Q: The target is a bacterial Dabb family protein, with this sequence: MVEHIVMFKIKRNTPADKINSMTESLHGLKNKIPALIDMHAGVNFSHRNKGFDVMLVSRFRNKEDLKIYVDHPEHRKVIEETIQPIREDLIVGDLEY

The starting antibody Fv is: VH: QVQLQQSGAELMKPGASVKISCKATGYGAKYLEVAWVKQRPGHGLEWIGEIDSISGRTNYNEKFKGKATFTADTSSNTAYMQLSSLTSEDSAVYYCARNFVFAPRMEYWGQGTTLTVSS VL: DIQMTQTTSSLSASLGDRVTISCRASQDIDNDLNWYQQKPDGTVKLLIYYASRLHSGVPSRFSGSGSGTDYSLTISNLEQEDIATYFCQQDDSAPYTFGGGTKLEIK

The predicted pose of the binder on its target:
Amino acid sequence: MVEHIVMFKIKRNTPADKINSMTESLHGLKNKIPALIDMHAGVNFSHRNKGFDVMLVSRFRNKEDLKIYVDHPEHRKVIEETIQPIREDLIVGDLEY
Amino acid sequence: QVQLQQSGAELMKPGASVKISCKATGYGAKYLEVAWVKQRPGHGLEWIGEIDSISGRTNYNEKFKGKATFTADTSSNTAYMQLSSLTSEDSAVYYCARNFVFAPRMEYWGQGTTLTVSS
Amino acid sequence: DIQMTQTTSSLSASLGDRVTISCRASQDIDNDLNWYQQKPDGTVKLLIYYASRLHSGVPSRFSGSGSGTDYSLTISNLEQEDIATYFCQQDDSAPYTFGGGTKLEIK
Repeated sequence: MVEHIVMFKIKRNTPADKINSMTESLHGLKNKIPALIDMHAGVNFSHRNKGFDVMLVSRFRNKEDLKIYVDHPEHRKVIEETIQPIREDLIVGDLEY
Repeated sequence: QVQLQQSGAELMKPGASVKISCKATGYGAKYLEVAWVKQRPGHGLEWIGEIDSISGRTNYNEKFKGKATFTADTSSNTAYMQLSSLTSEDSAVYYCARNFVFAPRMEYWGQGTTLTVSS
Repeated sequence: DIQMTQTTSSLSASLGDRVTISCRASQDIDNDLNWYQQKPDGTVKLLIYYASRLHSGVPSRFSGSGSGTDYSLTISNLEQEDIATYFCQQDDSAPYTFGGGTKLEIK
């Protein structure tokens, strides 16, 4: 199993509807990308989040399926259209178990 | 389709600095992740490093720290590499290439910029 | 740093041949291996990523295989346009190092 975790720092004064569009589009990928077993996107409520206040956790069978997901046109579309315009920074964690 | 256009060939003296540009156009050109590569005749390809053009975060190959400096201008979709304190060892073809933000592979490449450093 | 080795620096082959180019990593790179084609005019294109995945628009006569430390690029039914130098690259751990290249010529 593989967990793909991304933490996002969002630009100041980003409207809440843009953040909701991002998280809704991420959740919608479960219905579009068979390699994606599960997706949870939302608020990083840790007091130690260092300004990375939005995050996702996603699950895959193995590293190959993660690579299929990363390159899937629907995933690239969500990244380019809903995330890159509003993010200031990101950190990625990939964990195998 | 992203297209990368690099600045033209440069002829420089030892000790000078040079700035090579990499402009992106086409669908998906906004919000570039950009890698830089050096090719000397007979030496293959060397990864110099990369820049996340949105955050400005860089990751340099240790071999090129102090030699190369990356910057990016998101308003013009242009990335830059400056090479400082030029020597004959810096004579090469330099490529820029686009990384997808979640993958370091270089999907689209610029045409290359030839740098000649002669005394 | 992870060292990438292409022991064959040049190959000659005939049109229609099947050609295999090898690449070895100094440690397990977990299929984080890319193949690039550099044409004589300097143009560079991605062919294969994640050891075996064909990049969009690349002819199906190109294929990649391997795992661990040993990887291969195969060109089936060799064509004139396949005259190029082929580089492997690992993208498992920075710095993302390249093999020395294999120059393919048509005899």

A: Every structure and every effect on binding described here is a computed prediction, not a measurement.

Q: With each chain numbered sequentially, H: and L: marking the antibody's heavy and light chains, and target residues left unprefixed, what does H:N99T in CDR-H3 do?

A: It ranks higher than the starting design and becomes the current lead. Neither asparagine nor threonine makes lasting contact with the target, so the interface offers no direct explanation. The branched threonine may help set the shape of the loop, but that is an inference.

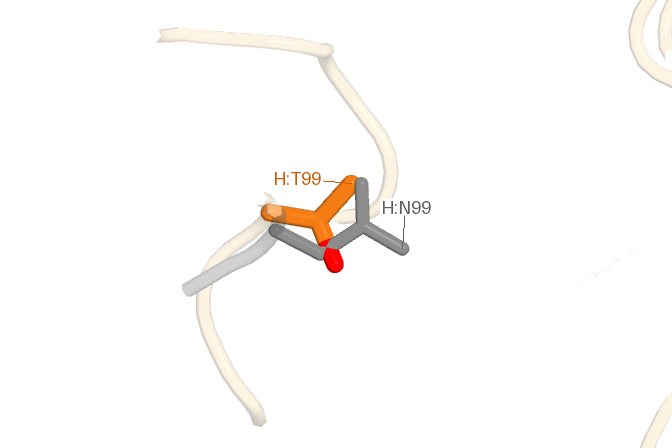
H:N99T is shown with the old side chain in gray and the new in orange; target residues, blue in these close-ups, are too distant to appear here. Throughout, dashed lines are the polar contacts of just the one model drawn; only those that persist from model to model count as bonds in the text.

Q: What about H:F102L, further along that loop?

A: This variant ranks lower than the current lead. The phenylalanine reaches a largely hydrophobic pocket formed by the target's strand residues H4, V6, L90 and V92 and helix residues V70, H75 and I79. Leucine keeps only H4 and V70, and nearby H:F100 loses its contact with H75. Being hydrophobic is apparently not enough: the pocket seems to need the reach and broad face of the ring.

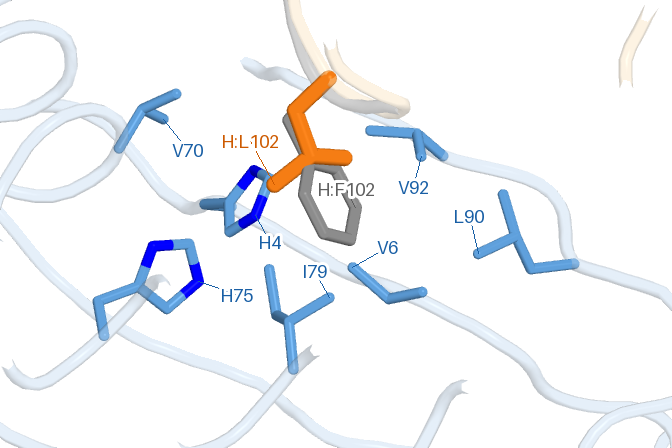
H:F102L is shown with target residues H4, V6, V70, H75, I79, L90 and V92.

Q: How does H:E107Y, at the end of CDR-H3, fare?

A: The ranking is about the same, so the change is not kept. Glutamate forms a salt bridge with the target's R76 but lies near the like-charged D71. Tyrosine rests against both and hydrogen-bonds to them, and H:R105 no longer sits close to the positive R76. Giving up a salt bridge for less repulsion and new neutral contacts looks like an even trade.

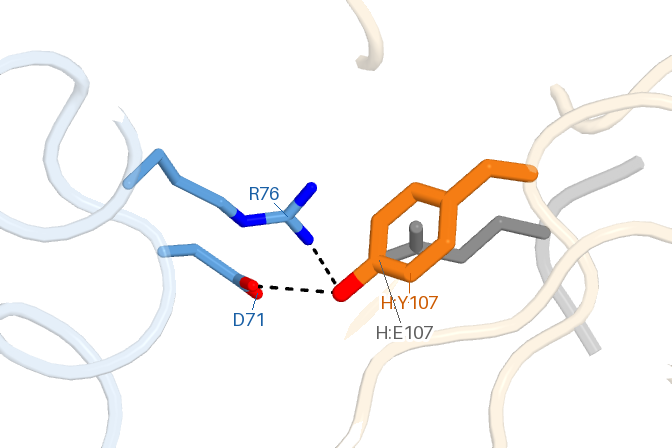
H:E107Y is shown with target residues D71 and R76.

Q: What happens with H:R57W + L:Y49N, in CDR-H2 and the light-chain framework?

A: Together they rank higher, and this variant takes over as the current lead. H:R57 lies against the target's D89 and forms a salt bridge with it, whereas tryptophan finds no consistent partner. L:Y49 touches and hydrogen-bonds to D71, which asparagine only grazes. Both changes remove contacts, so the contacts do not explain the gain, and neither change can be credited alone. The design can evidently do without those particular interactions.

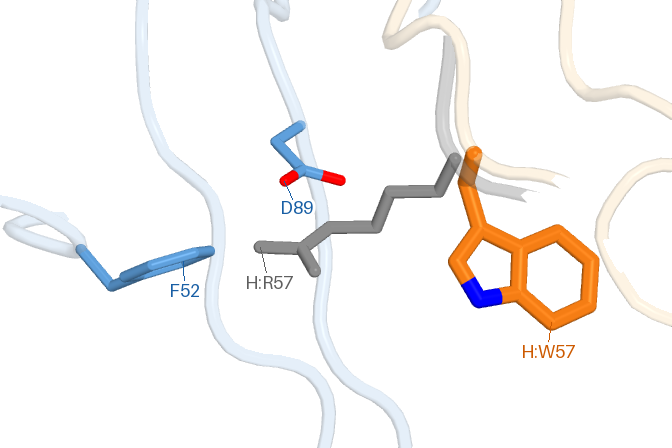
H:R57W is shown with target residues F52 and D89.

Q: And H:Y31L in CDR-H1?

A: That one ranks lower. Tyrosine lies against Q84 and P85 in a target loop, and leucine holds on to neither. Neighboring H:L32 picks up Q84, but H:F102 loses L90. Aromatic rings often stack well against proline, so losing the ring is a plausible cause.

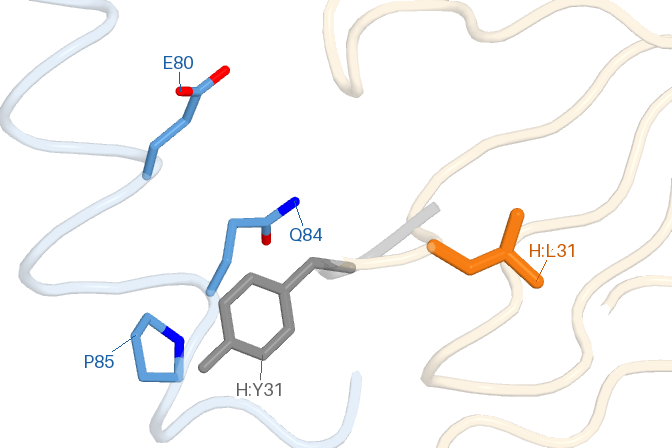
H:Y31L is shown with target residues E80, Q84 and P85.

Q: Where does H:M106P in CDR-H3 land?

A: It ranks higher and is carried forward, joining H:N99T + H:R57W + L:Y49N in the current lead. Neither methionine nor proline engages the target in any sustained way. Proline restricts the backbone and might hold the loop in a useful shape, though the contacts cannot confirm that.

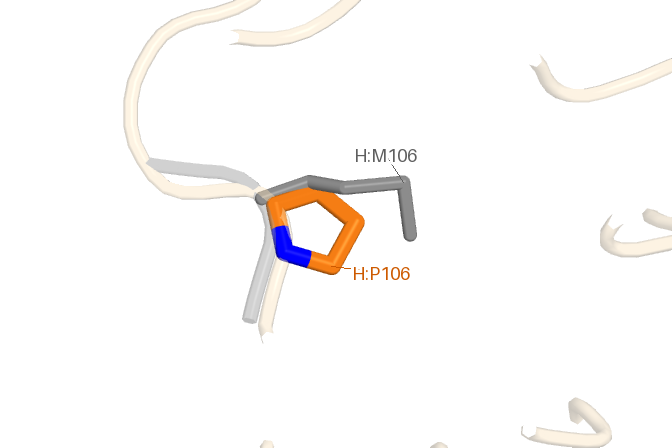
H:M106P is shown with no target residue near enough to be drawn.

Q: What comes of H:Y31F?

A: It ranks roughly level with the current lead, and tyrosine stays. Phenylalanine preserves the contacts with the target's Q84 and P85, while H:E33 ends up near the like-charged E80. Set beside the leucine result, this suggests that the ring matters and its hydroxyl is dispensable.

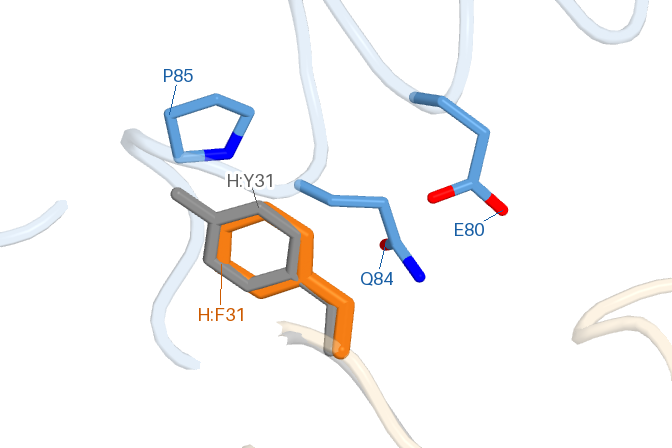
H:Y31F is shown with target residues E80, Q84 and P85.

Q: How about H:F100L in CDR-H3?

A: The variant ranks lower. Phenylalanine spreads across the target's helix residues V70, H75, R76 and I79, while leucine retains only R76. H:V101 gains a contact with I79, which evidently does not make up the difference. As at H:F102, a smaller aliphatic side chain seems unable to cover the surface that the ring does.

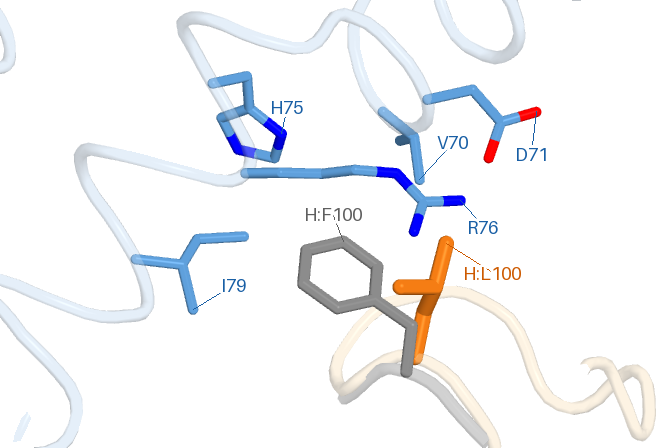
H:F100L is shown with target residues V70, D71, H75, R76 and I79.

Q: What does L:D30S in CDR-L1 do?

A: It leaves the ranking essentially unchanged and is not adopted. Aspartate forms a salt bridge with the target's K63, and serine has no regular contact in its place. That pair probably contributes little, as is common for charges that water can readily surround.

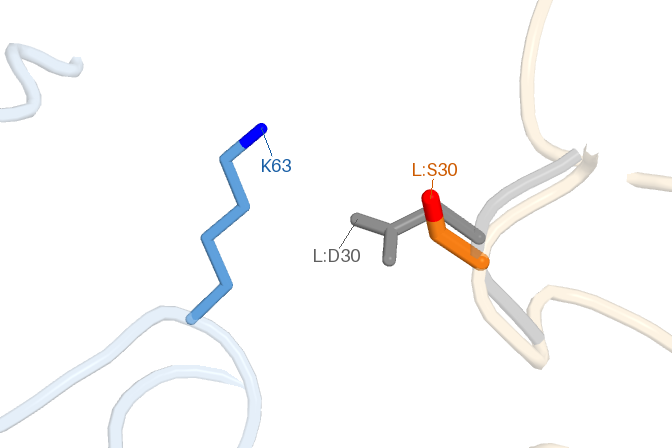
L:D30S is shown with target residue K63.

Q: And the combination H:S55K + H:F100L, in CDR-H2 and CDR-H3?

A: It ranks far lower than the current lead. Lysine keeps serine's contact with the target's D89 and adds a salt bridge to it, and H:D52 is no longer close to that like charge. The leucine, meanwhile, touches V70 and R76 but misses H75 and I79. Since H:F100L alone gives a smaller drop, the lysine may add a cost in this setting, although its contacts do not show why. A new salt bridge does not rescue the missing ring.

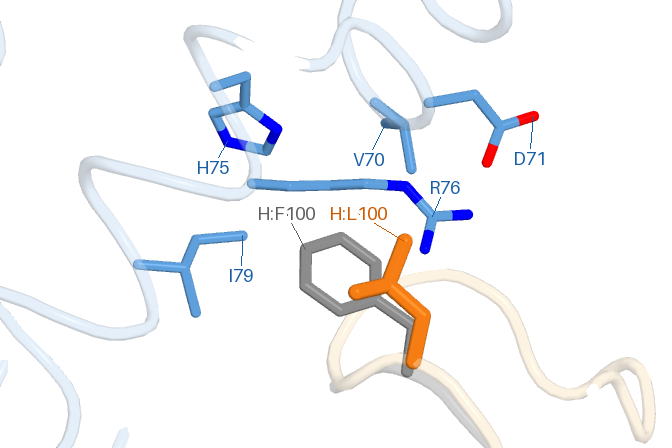
H:F100L is shown with target residues V70, D71, H75, R76 and I79.

Q: How does H:R98G + H:F102Y, both in CDR-H3, compare?

A: This pair ranks lower. Glycine removes the arginine's salt bridge with the target's E80, and H:Y27 loses its contact with E80 too. Tyrosine keeps most of phenylalanine's pocket contacts, missing only L90. The lost charge pair, a more flexible backbone or a hydroxyl in a hydrophobic pocket could each be responsible, and the variant cannot separate them.

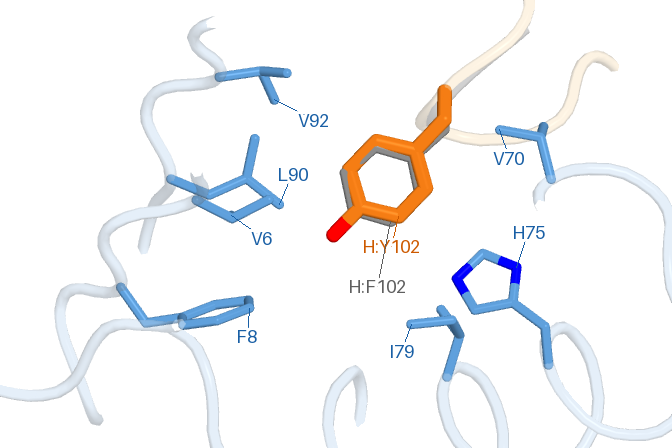
H:F102Y is shown with target residues V6, F8, V70, H75, I79, L90 and V92.

Q: What is the result for H:Y31W?

A: There is no real shift in rank, so the current lead stands. Tryptophan covers the target's Q84 and P85 and adds a hydrogen bond to the Q84 backbone, while H:Y27 loses touch with E80. Tyrosine, phenylalanine and tryptophan all serve about equally here and leucine does not, which points to a preference for an aromatic face.

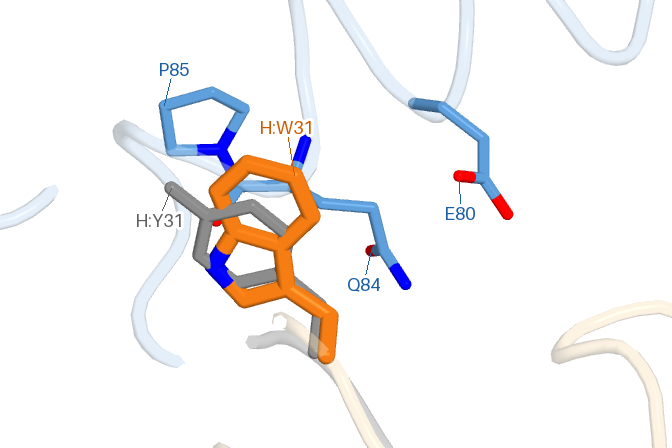
H:Y31W is shown with target residues E80, Q84 and P85.

Q: What about H:F102V + L:R53K, in CDR-H3 and CDR-L2?

A: The result ranks much lower. Of the whole target pocket, valine reaches only V70, and H:F100 also loses V70 and H75. In the light chain, lysine maintains arginine's salt bridge with E64 but gives up its contact with I68. The emptied pocket is the likelier cause, given the result for H:F102L, but a share from L:R53K cannot be excluded.

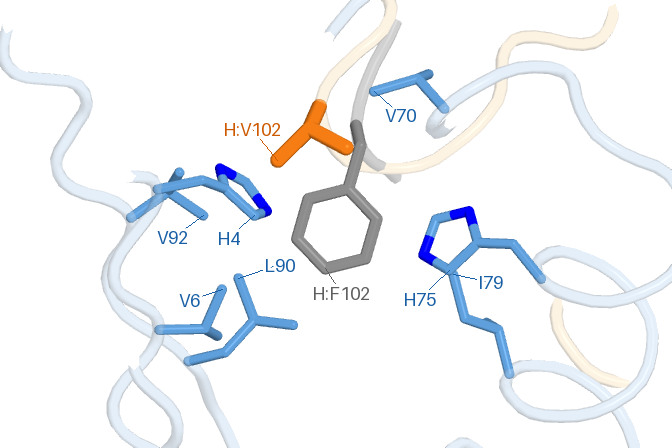
H:F102V is shown with target residues H4, V6, V70, H75, I79, L90 and V92.

Q: How does H:D52W in CDR-H2 turn out?

A: It ranks lower by a wide margin. Aspartate forms a salt bridge with the target's R87, despite sitting near the like-charged D89. Tryptophan gives that up and touches L90 instead, while H:I54 loses Q84 and H:F102 loses V70. The loss probably reflects both the missing charge pair and a bulky ring disturbing the fit around it.

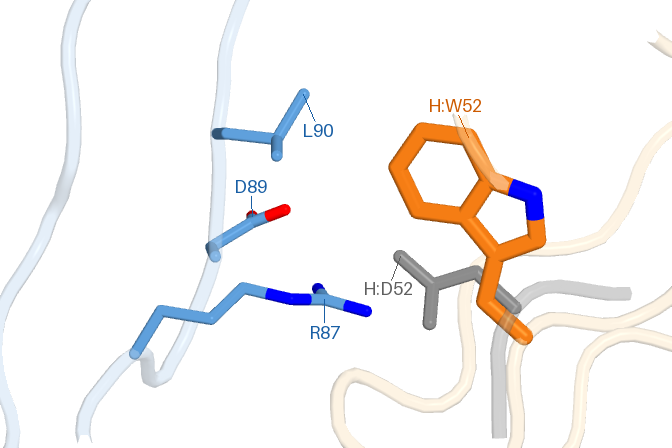
H:D52W is shown with target residues R87, D89 and L90.

Q: And L:Y50I in CDR-L2?

A: It ranks about even with the current lead and is not taken up. Tyrosine lies against the target's E64 and K67, and isoleucine keeps just K67. L:D30 switches its salt bridge from K63 to K67 and adds a backbone hydrogen bond there, while H:E33 comes close to the like-charged E80. This part of the interface seems able to rearrange at little cost.

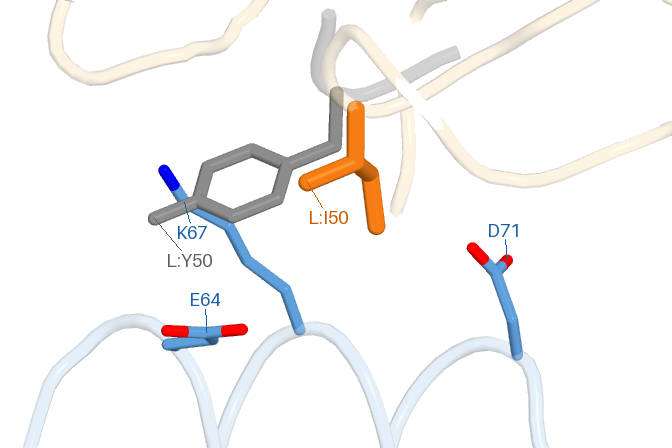
L:Y50I is shown with target residues E64, K67 and D71.

Q: Which design comes out best overall?

A: The one carrying H:N99T + H:R57W + H:M106P + L:Y49N. It ranks far higher than the start, and its interface is predicted with confidence. Its sequence is: VH: QVQLQQSGAELMKPGASVKISCKATGYGAKYLEVAWVKQRPGHGLEWIGEIDSISGWTNYNEKFKGKATFTADTSSNTAYMQLSSLTSEDSAVYYCARTFVFAPRPEYWGQGTTLTVSS VL: DIQMTQTTSSLSASLGDRVTISCRASQDIDNDLNWYQQKPDGTVKLLINYASRLHSGVPSRFSGSGSGTDYSLTISNLEQEDIATYFCQQDDSAPYTFGGGTKLEIK

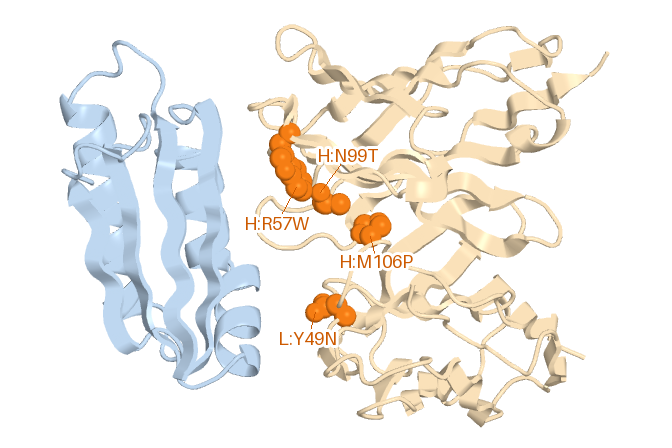
The whole final complex is shown with the target in pale blue, the binder in pale orange and the side chains that differ from the start as orange spheres.

Q: So what does this target want from a binder?

A: The predictions favor aromatic rings at the core of the interface: H:F102 in the pocket lined by the target's H4, V6, V70, H75, I79, L90 and V92, and H:F100 across V70, H75, R76 and I79. They also favor a ring at heavy-chain position 31, against Q84 and P85, with tyrosine, phenylalanine and tryptophan all acceptable.

Among the charges, the small acidic H:D52 opposite R87 has the best support. H:R98 opposite E80 is worth keeping too, though its role is not isolated. The modelled interface is more forgiving at H:E107, L:D30 and L:Y50, around the target's R76, D71, K63 and K67.

The predicted gains come from side chains with little or no target contact: threonine and proline at heavy-chain positions 99 and 106, which may shape CDR-H3, and the pair H:R57W + L:Y49N. The predictions argue against swapping the heavy chain's key rings for smaller aliphatic residues, putting a bulky ring in place of H:D52, or counting on an extra salt bridge to repay lost hydrophobic contact.